Client: My target is a tetratricopeptide repeat protein from an unclassified Nostoc: MSYYRSGIASNPDNIQLYHQALTIKPDDEQIHLQLGNALVRQNRFDDAIATYQTALQFHPENFEIHLELAKTLEEWH

The starting antibody Fv is: VH: QVQLQQSGGGSVKPGGSLKLSCSASGFPVNEYSMSWVRQTPEKRLEWVASMGVLGNTNYPDTVKGRFTISRDTVKNIVYLQMSSLRSEDTAMYYCVRFDYSDSYWGQGTTVTVSS VL: DVLLTQTPLSLPVSLGEQASISCRSSQSPEDIKNLFRLEWYLQKPGQSPKLLIYKISNRASGVPDRFSGSGSGTDFTLKISRVEAEDLGIYYCFQRPIKTSTFGGGTKLEIK

A model of the two together, with the target as the first chain:
């Protein structure tokens, strides 16, 4: 897992790295958050929203993910 | 260049099954949401399936339980498996990538469901 | 379920005249927390649909400025200030809520 986190830190917009990391740990909340944030940076707000919502199914208490979802919903509209 | 090349249409009887294919080039299919949209003979457009980046799927009630969107990330193909087909499913089926300020459409494949 | 009602179903015009197409969403103000994007598409004869307008009023790349979108609440309008022959075809409004999507029934723009 740390190998994939280092790759993501170096290449935060490379969507394939997130897919690889989530194959190893499908419920990792930090990877979902970072994927959603990468999608927002690419103006792919509907995909980002779906990513945050998927993360909240695993981690419904995560405040940071709720916050980013709310911001992204405002931008998408 | 983003291109969507479709195949797999045809004629079937009610209750039959078909699988549509959408071969994507210019992007990996698991990096974008992919959708299927159909156009009826009356020229109405209806969204019938989507798959998001994470593989999450959505369907309207009209096809839920009968249609399944899937993807093969090695071949870079998106599929629409259609089962329990009805005459009302007769349409031109498009594979679509909806972007923020653009959209990319396949050429369309015809599905005819009749006795 | 969201419904988009387009009017008129057929819009005959003379070249050079203004055209106006209406799209009404069944979504109520209480449903606005399920945010959506309103878009307009044109399908010319023999072609797949193409995006004209996104987010109510933004023109897609290459779309002439004679096309304008507007609206608020549940009522949206597409205007063509001077209709040209290349504008003929079927116009669809399209609403993308987070999980599902809906097209309007279409408006065929044609010459009188």
């Amino acid at each position: 897992m740390s190998y994939y986190r280092s790759g993501i830190a170096s290449n935060p917009d490379n969507i394939q790295l997130y897919h690889q990391a989530l194959t190893i740990k499908p419920d990792d909340e930090q990877i979902h958050l970072q994927l959603g944030n990468a999608l927002v940076r690419q103006n792919r707000f509907d995909d980002a929203i779906a990513t945050y919502q998927t993360a909240l199914q695993f981690h419904p208490e995560n405040f940071e993910i709720h916050l980013e979802l709310a911001k992204t919903l405002e931008e998408w509209h | 260049q983003v291109q969507l090349q479709q195949s797999g249409g045809g004629s079937v009887k009610p209750g039959g099954s078909l699988k549509l294919s959408c071969s994507a080039s210019g992007f990996p299919v698991n990096e974008y949401s992919m959708s299927w949209v159909r156009q009826t003979p009356e020229k109405r457009l209806e969204w019938v399936a989507s798959m998001g980046v994470l593989g999450n799927t959505n369907y309207p009630d009209t096809v839920k339980g009968r249609f399944t969107i899937s993807r093969d990330t090695v071949k870079n193909i998106v599929y629409l498996q259609m089962s329990s087909l009805r005459s009302e499913d007769t349409a031109m089926y498009y594979c679509v990538r909806f972007d923020y300020s653009d959209s990319y459409w396949g050429q369309g494949t015809t599905v005819t469901v009749s006795s | 379920d969201v419904l988009l009602t387009q009017t008129p179903l057929s819009l005959p015009v003379s070249l050079g005249e203004q055209a106006s197409i209406s799209c009404r969403s069944s979504q109520s103000p209480e449903d606005i927390k399920n945010l959506f994007r309103l878009e307009w598409y044109l399908q010319k004869p023999g072609q797949s649909p193409k995006l004209l307008i996104y987010k109510i009023s933004n023109r897609a790349s290459g779309v002439p400025d004679r096309f304008s979108g507007s609206g608020s609440g549940t009522d949206f309008t597409l205007k063509i200030s001077r209709v040209e022959a290349e504008d003929l075809g079927i116009y669809y409004c399209f609403q993308r809520p987070i999980k599902t999507s809906t097209f309007g029934g279409g408006t065929k723009l044609e010459i009188k």

Where do they meet?

Consultant: Mostly on helices. The heavy chain covers target Ile15 to His19, Leu35 and much of Asn43 to Thr54; the light chain meets target Asp46, Ile49 and the end from Leu73 to His77. Numbering is sequential along each chain. All structures and outcomes here come from computation, not measurement.

Client: The first step is light Arg37Asn and Lys55Arg. Arg37 rests on target Trp76, and Lys55 hydrogen-bonds to the backbone of target Glu75.

Consultant: Predicted binding is about the same, so the start remains the working design. Asn37 still meets Trp76, and Arg55 shifts the backbone bond to that residue, apparently an even trade.

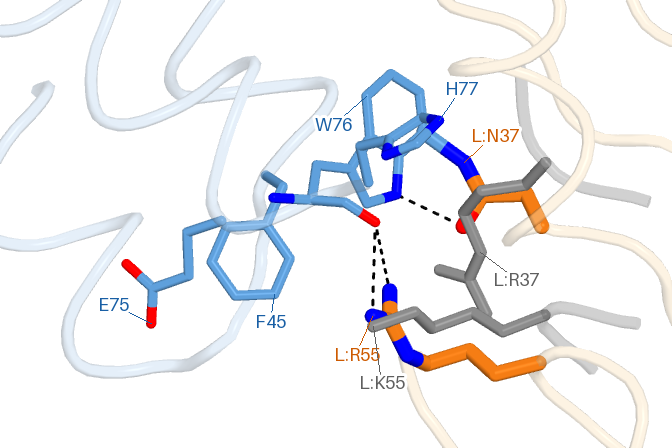
Light Lys55Arg and Arg37Asn, with old side chains gray and new ones orange, beside target Glu75 and Trp76 in blue. Each close-up shows one of several predicted models, with close polar atoms joined by dashes; the text counts only contacts that most of the models share.

Client: What about heavy Glu31Met and Ser33Ala with light Arg96Lys and Ile98Gln? Glu31 and Ser33 hydrogen-bond to target Gln16 and Asp47 respectively, Arg96 salt-bridges target Asp46, and Ile98 touches target Ile49 and Leu73.

Consultant: Predicted binding is far weaker, with no reliable placement of the antibody. Disturbing several polar links together may be responsible.

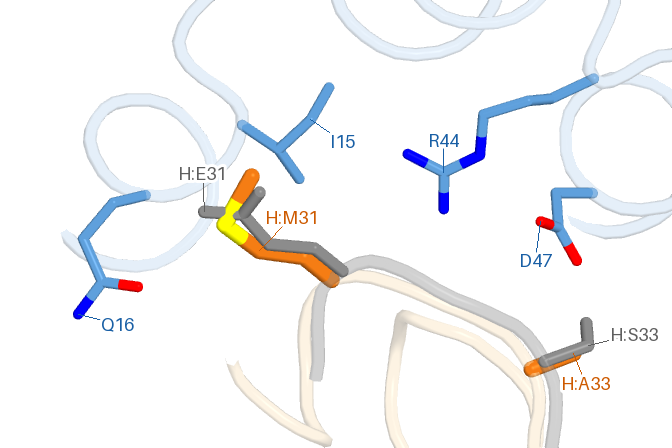
Heavy Glu31Met and Ser33Ala near target Gln16, Arg44 and Asp47.

Client: And heavy Asn30Trp, Tyr32Val, Val53Arg and Leu54Phe? Their target partners include Gln16, Arg44, Asp47 and Leu35, respectively.

Consultant: This scores far below the working design. The binding geometry is uncertain, though three larger side chains could crowd the site.

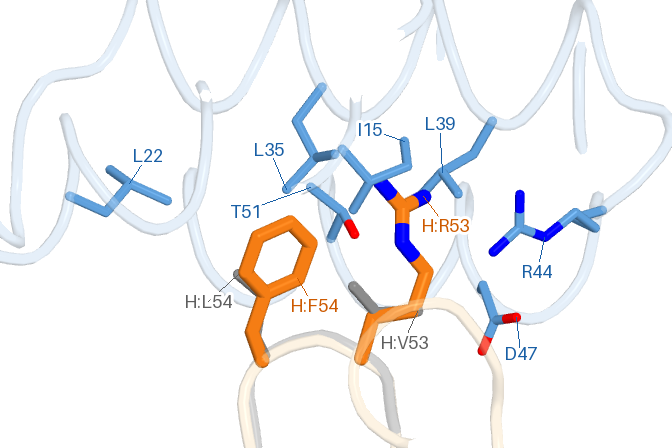
Heavy Leu54Phe and Val53Arg, overlaid on the earlier pose, near target Leu35, Asp47 and Thr51.

Client: Next come heavy Leu54Thr and light Phe36Val. Leu54 lies against target Leu35, Thr51 and Thr54; Phe36 grazes target Trp76 and His77.

Consultant: Predicted affinity decreases. Heavy Thr54 reaches only target Thr51, suggesting that this patch suits leucine's larger hydrophobic surface.

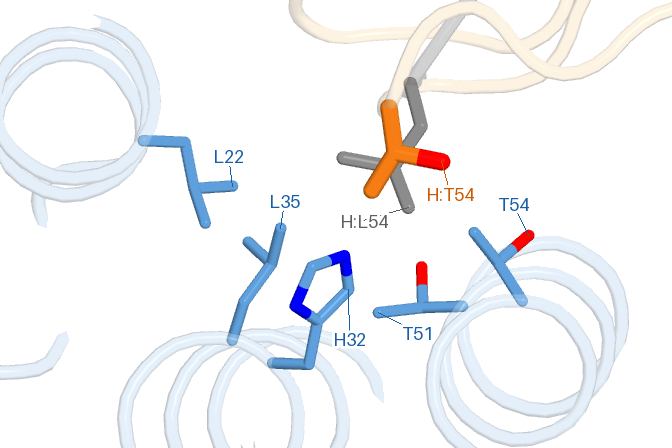
Heavy Leu54Thr beside target Leu35, Thr51 and Thr54.

Client: Suppose heavy Leu54Met instead, with heavy Tyr32Phe over target Arg44, and light Arg96Lys and Ile98Arg, facing target Asp46 and Ile49?

Consultant: The modelled interaction gets weaker. Phe32 keeps Arg44, but Met54 retains only target Thr51, Lys96 loses the salt bridge and Arg98 leaves Ile49. Any of these losses could matter.

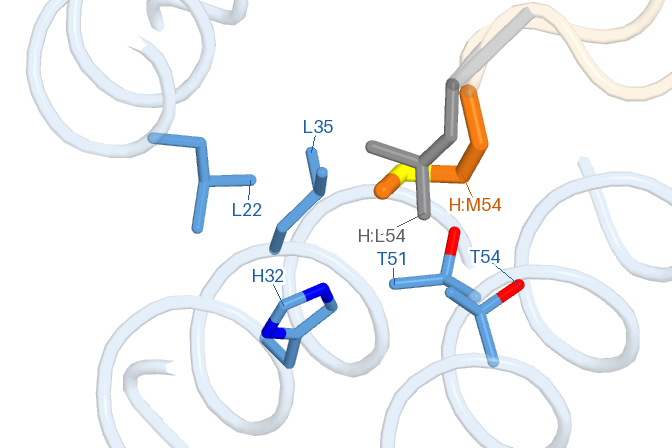
Heavy Leu54Met with target Leu35, Thr51 and Thr54.

Client: What of heavy Ser33Asp and light Arg96Lys, where the originals bond to target Asp47 and Asp46?

Consultant: They are predicted to weaken binding greatly. No dependable structure emerges, but a carboxylate beside two target aspartates would probably be repelled.

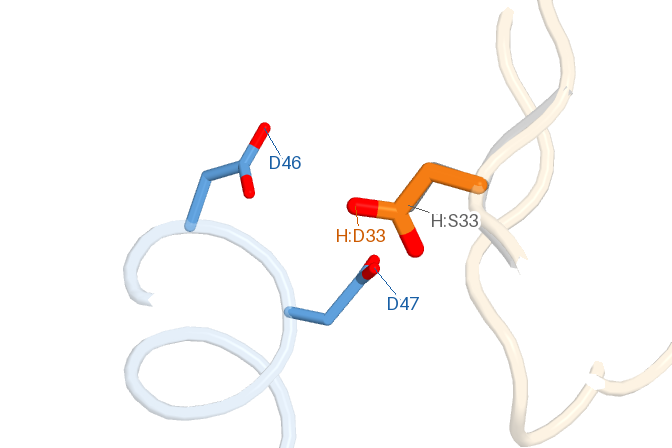
Heavy Ser33Asp, overlaid on the earlier pose, beside target Asp46 and Asp47.

Client: Now heavy Asn56Gln and light Arg37Pro. Asn56 only brushes target Ala50, while Arg37 lies on target Trp76.

Consultant: Predicted affinity increases, and this becomes the working design. Gln56, one carbon longer, hydrogen-bonds to target Thr54 and the Ala50 backbone. Pro37 keeps Trp76, light Phe36 settles against target Ile49 and Trp76, and light Leu35 trades packing for a backbone bond to target His77. Either substitution could be helping.

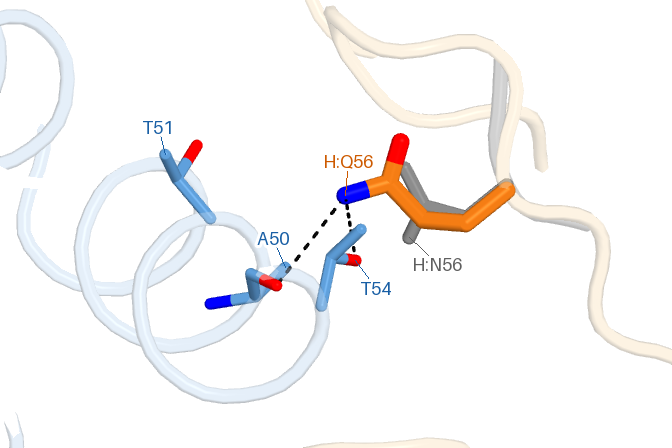
Heavy Asn56Gln near target Ala50, Thr51 and Thr54.

Client: From there, heavy Val53Pro and light Phe36Ile? Val53 touches target Asp47, and Phe36 has those new contacts.

Consultant: Predicted binding is much weaker. Pro53 still meets Asp47, but Ile36 misses target Ile49, and heavy Gln56 loses its bond to target Thr54. Proline may distort that heavy loop.

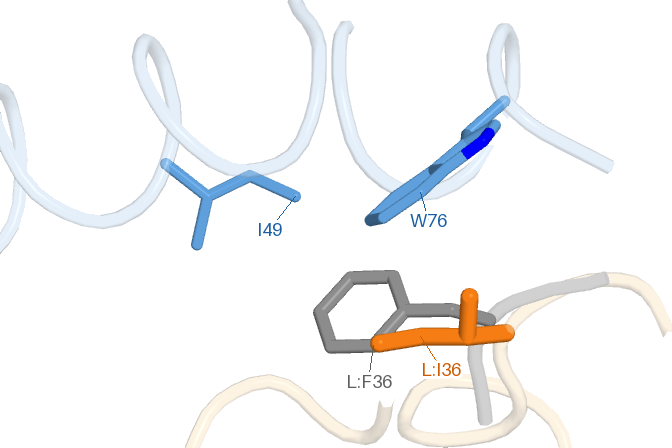
Light Phe36Ile beside target Ile49 and Trp76.

Client: How about heavy Gln56Tyr and Tyr100Arg? Gln56 bonds to target Ala50 and Thr54; Tyr100 leans on target Asn43 and Phe45.

Consultant: The pair scores below the working design. Both new side chains merely skim the target, so lost hydrogen bonds and aromatic packing are plausible causes.

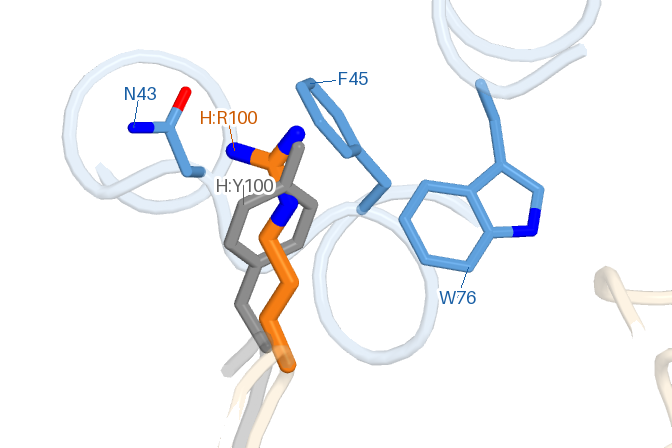
Heavy Tyr100Arg near target Asn43, Phe45 and Trp76.

Client: And light Ile32Leu with Phe36Ala? Ile32 grazes target His77, and Phe36 covers target Ile49 and Trp76.

Consultant: Predicted affinity is essentially unchanged, and neither is kept. Leu32 stays peripheral, and Ala36 holds only Trp76. The Ile49 contact looks dispensable, casting suspicion on heavy Val53Pro in the earlier step.

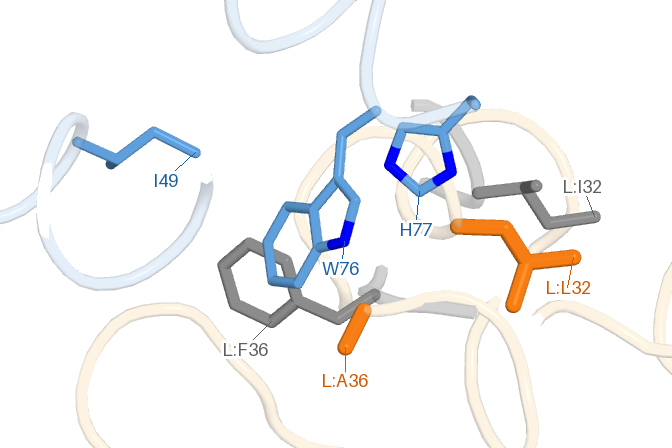
Light Phe36Ala and Ile32Leu with target Ile49, Trp76 and His77.

Client: Take light Ile32Leu again, with light Pro37Leu and heavy Glu31Tyr and Tyr100Ser. Pro37 touches target Trp76, Glu31 target Ile15, Gln16 and Arg44, and Tyr100 target Asn43 and Phe45.

Consultant: The modelled interaction gets far weaker. Leu37 keeps Trp76, but Tyr31 and heavy Asn30 lose their bonds to Gln16, and Ser100 hardly reaches its partners. Those heavy-chain losses probably contribute.

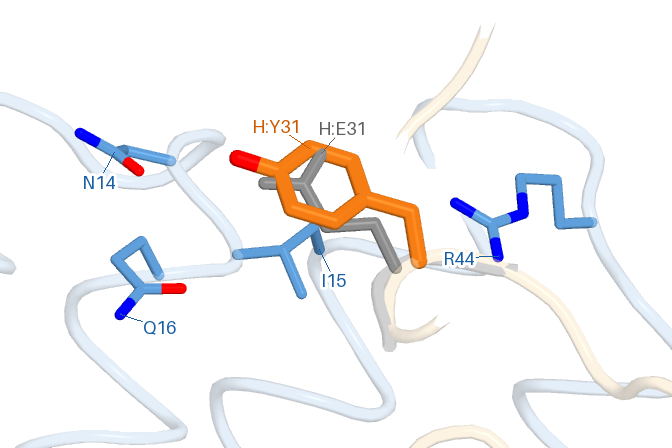
Heavy Glu31Tyr beside target Ile15, Gln16 and Arg44.

Client: What if heavy Gln56Asn and light Pro37Arg restore the originals by target Ala50 and Trp76, alongside light Lys33Gly and Lys99Arg? Lys33 brushes target Leu73; Lys99 has no stable contact.

Consultant: That is predicted to weaken binding. Asn56 lacks glutamine's hydrogen bonds, while Gly33 and Arg99 add no contacts. It seems to undo the earlier gain.

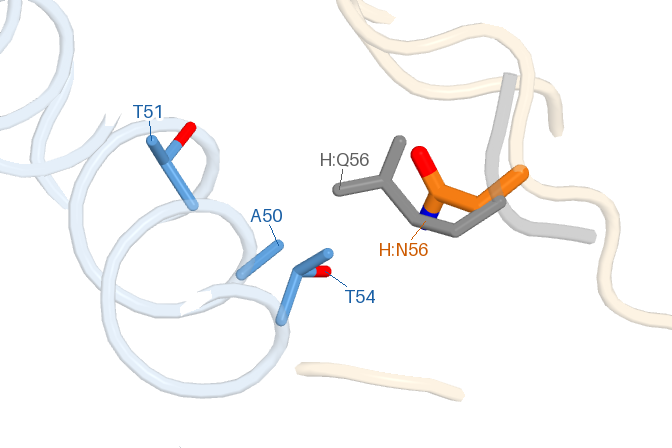
Heavy Gln56Asn near target Ala50, Thr51 and Thr54.

Client: Then heavy Gly52Tyr with light Pro29Tyr, Ile32Pro and Leu35Pro? Gly52 and Pro29 have no lasting contact, Ile32 grazes target His77, and Leu35's backbone bonds to it.

Consultant: Predicted binding is stronger, and all four enter the working design. Tyr52 lies across target Asp46, Asp47 and Ala50. Tyr29 rests on His77 and bonds to its backbone; Pro35 also touches it, while Pro32 sits clear. The tyrosines plausibly fill unused space, though no substitution is isolated.

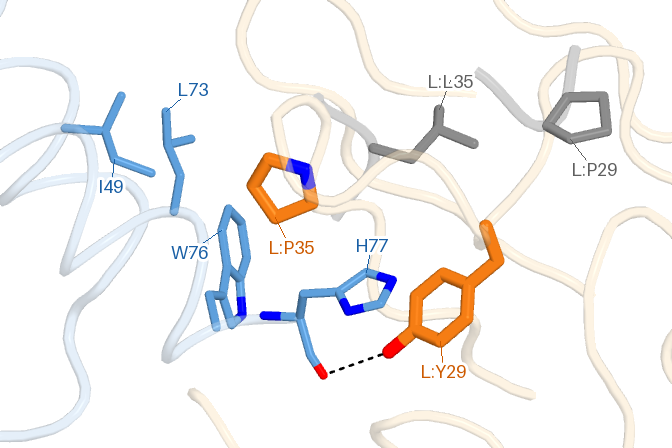
Light Leu35Pro and Pro29Tyr near target Leu73, Trp76 and His77.

Client: What about heavy Asn30Gln, Tyr32Asp, Tyr52His and Val53Tyr? Asn30 bonds to target Gln16 and His19, Tyr32 to target Arg44, and the other two meet target Asp47.

Consultant: Predicted affinity decreases sharply. The model cannot place the complex with confidence, so the cause is unclear, though all four replace interface residues.

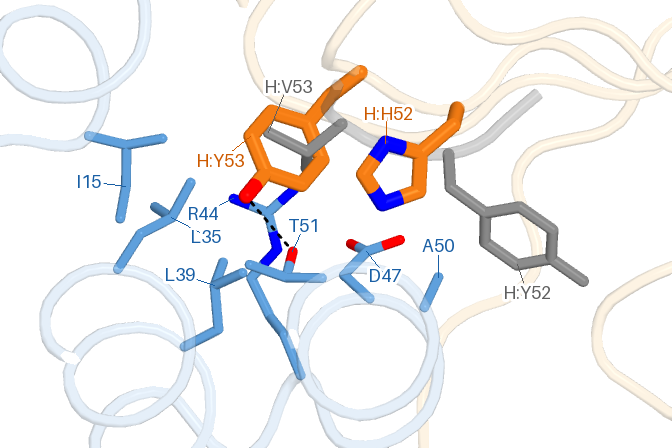
Heavy Val53Tyr and Tyr52His beside target Arg44, Asp47 and Ala50.

Client: And heavy Asn58Phe with light Glu30Asp? Neither original consistently touches the target.

Consultant: This scores above the working design and replaces it. The new residues also lack steady contacts. Light Ile98 gains packing against target Ala50 as heavy Gln56 loses it, which hardly explains the improvement.

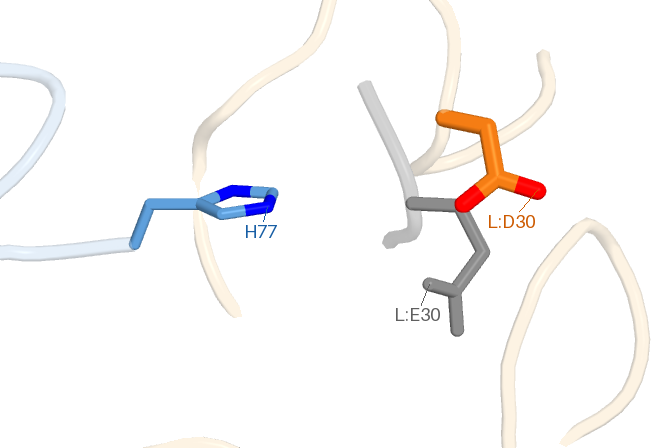
Light Glu30Asp shown with target His77.

Client: How do heavy Val53Trp and light Phe36Met fare? Val53 rests against target Asp47 and bonds to it through its backbone; Phe36 touches target Leu73 and Trp76.

Consultant: Predicted binding is far weaker, without a trustworthy structure. Since light position 36 tolerated alanine earlier, crowding by tryptophan is the likelier cause.

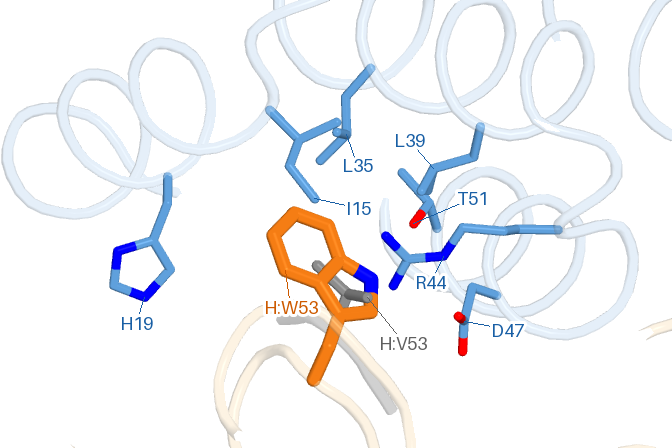
Heavy Val53Trp among target Leu35, Leu39, Arg44 and Asp47.

Client: Which design comes out best overall?

Consultant: The one carrying heavy Gly52Tyr, Asn56Gln and Asn58Phe with light Pro29Tyr, Glu30Asp, Ile32Pro, Leu35Pro and Arg37Pro. It scores far above the start, with a confidently predicted interface: VH: QVQLQQSGGGSVKPGGSLKLSCSASGFPVNEYSMSWVRQTPEKRLEWVASMYVLGQTFYPDTVKGRFTISRDTVKNIVYLQMSSLRSEDTAMYYCVRFDYSDSYWGQGTTVTVSS VL: DVLLTQTPLSLPVSLGEQASISCRSSQSYDDPKNPFPLEWYLQKPGQSPKLLIYKISNRASGVPDRFSGSGSGTDFTLKISRVEAEDLGIYYCFQRPIKTSTFGGGTKLEIK

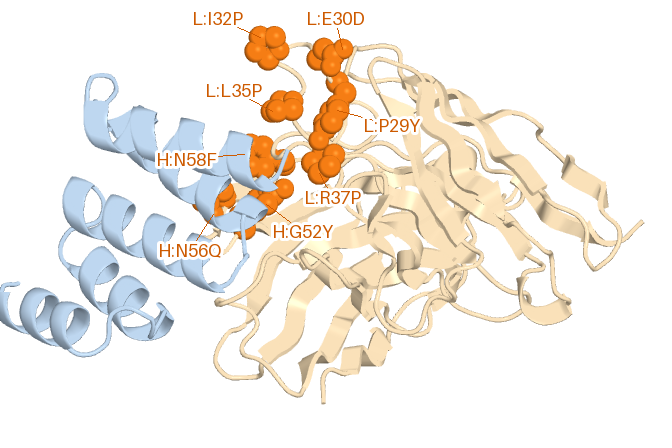
The final complex, target pale blue and binder pale orange, with side chains that differ from the start as orange spheres.

Client: So what does this target want from a binder?

Consultant: Around target Asp46 and Asp47, the predictions favor a salt-bridging arginine at light 96, a small hydrogen-bonding serine at heavy 33, an aromatic ring at heavy 52 and compact valine at heavy 53. Nearby, they favor hydrophobic heavy Leu54 and light Ile98, and the polar reach of heavy Gln56.

At one edge, heavy Asn30, Glu31 and Tyr32 supply modelled hydrogen bonds to target Gln16, His19 and Arg44. Toward the other, heavy Tyr100 and light Tyr29, Pro35 and Pro37 lay rings against target Phe45, Trp76 and His77.

The predictions discourage negative charge at heavy 33, bulk or proline at heavy 53, lysine at light 96, and giving up the packing at heavy 54 and 100. Because substitutions always come in groups here, each preference remains an inference.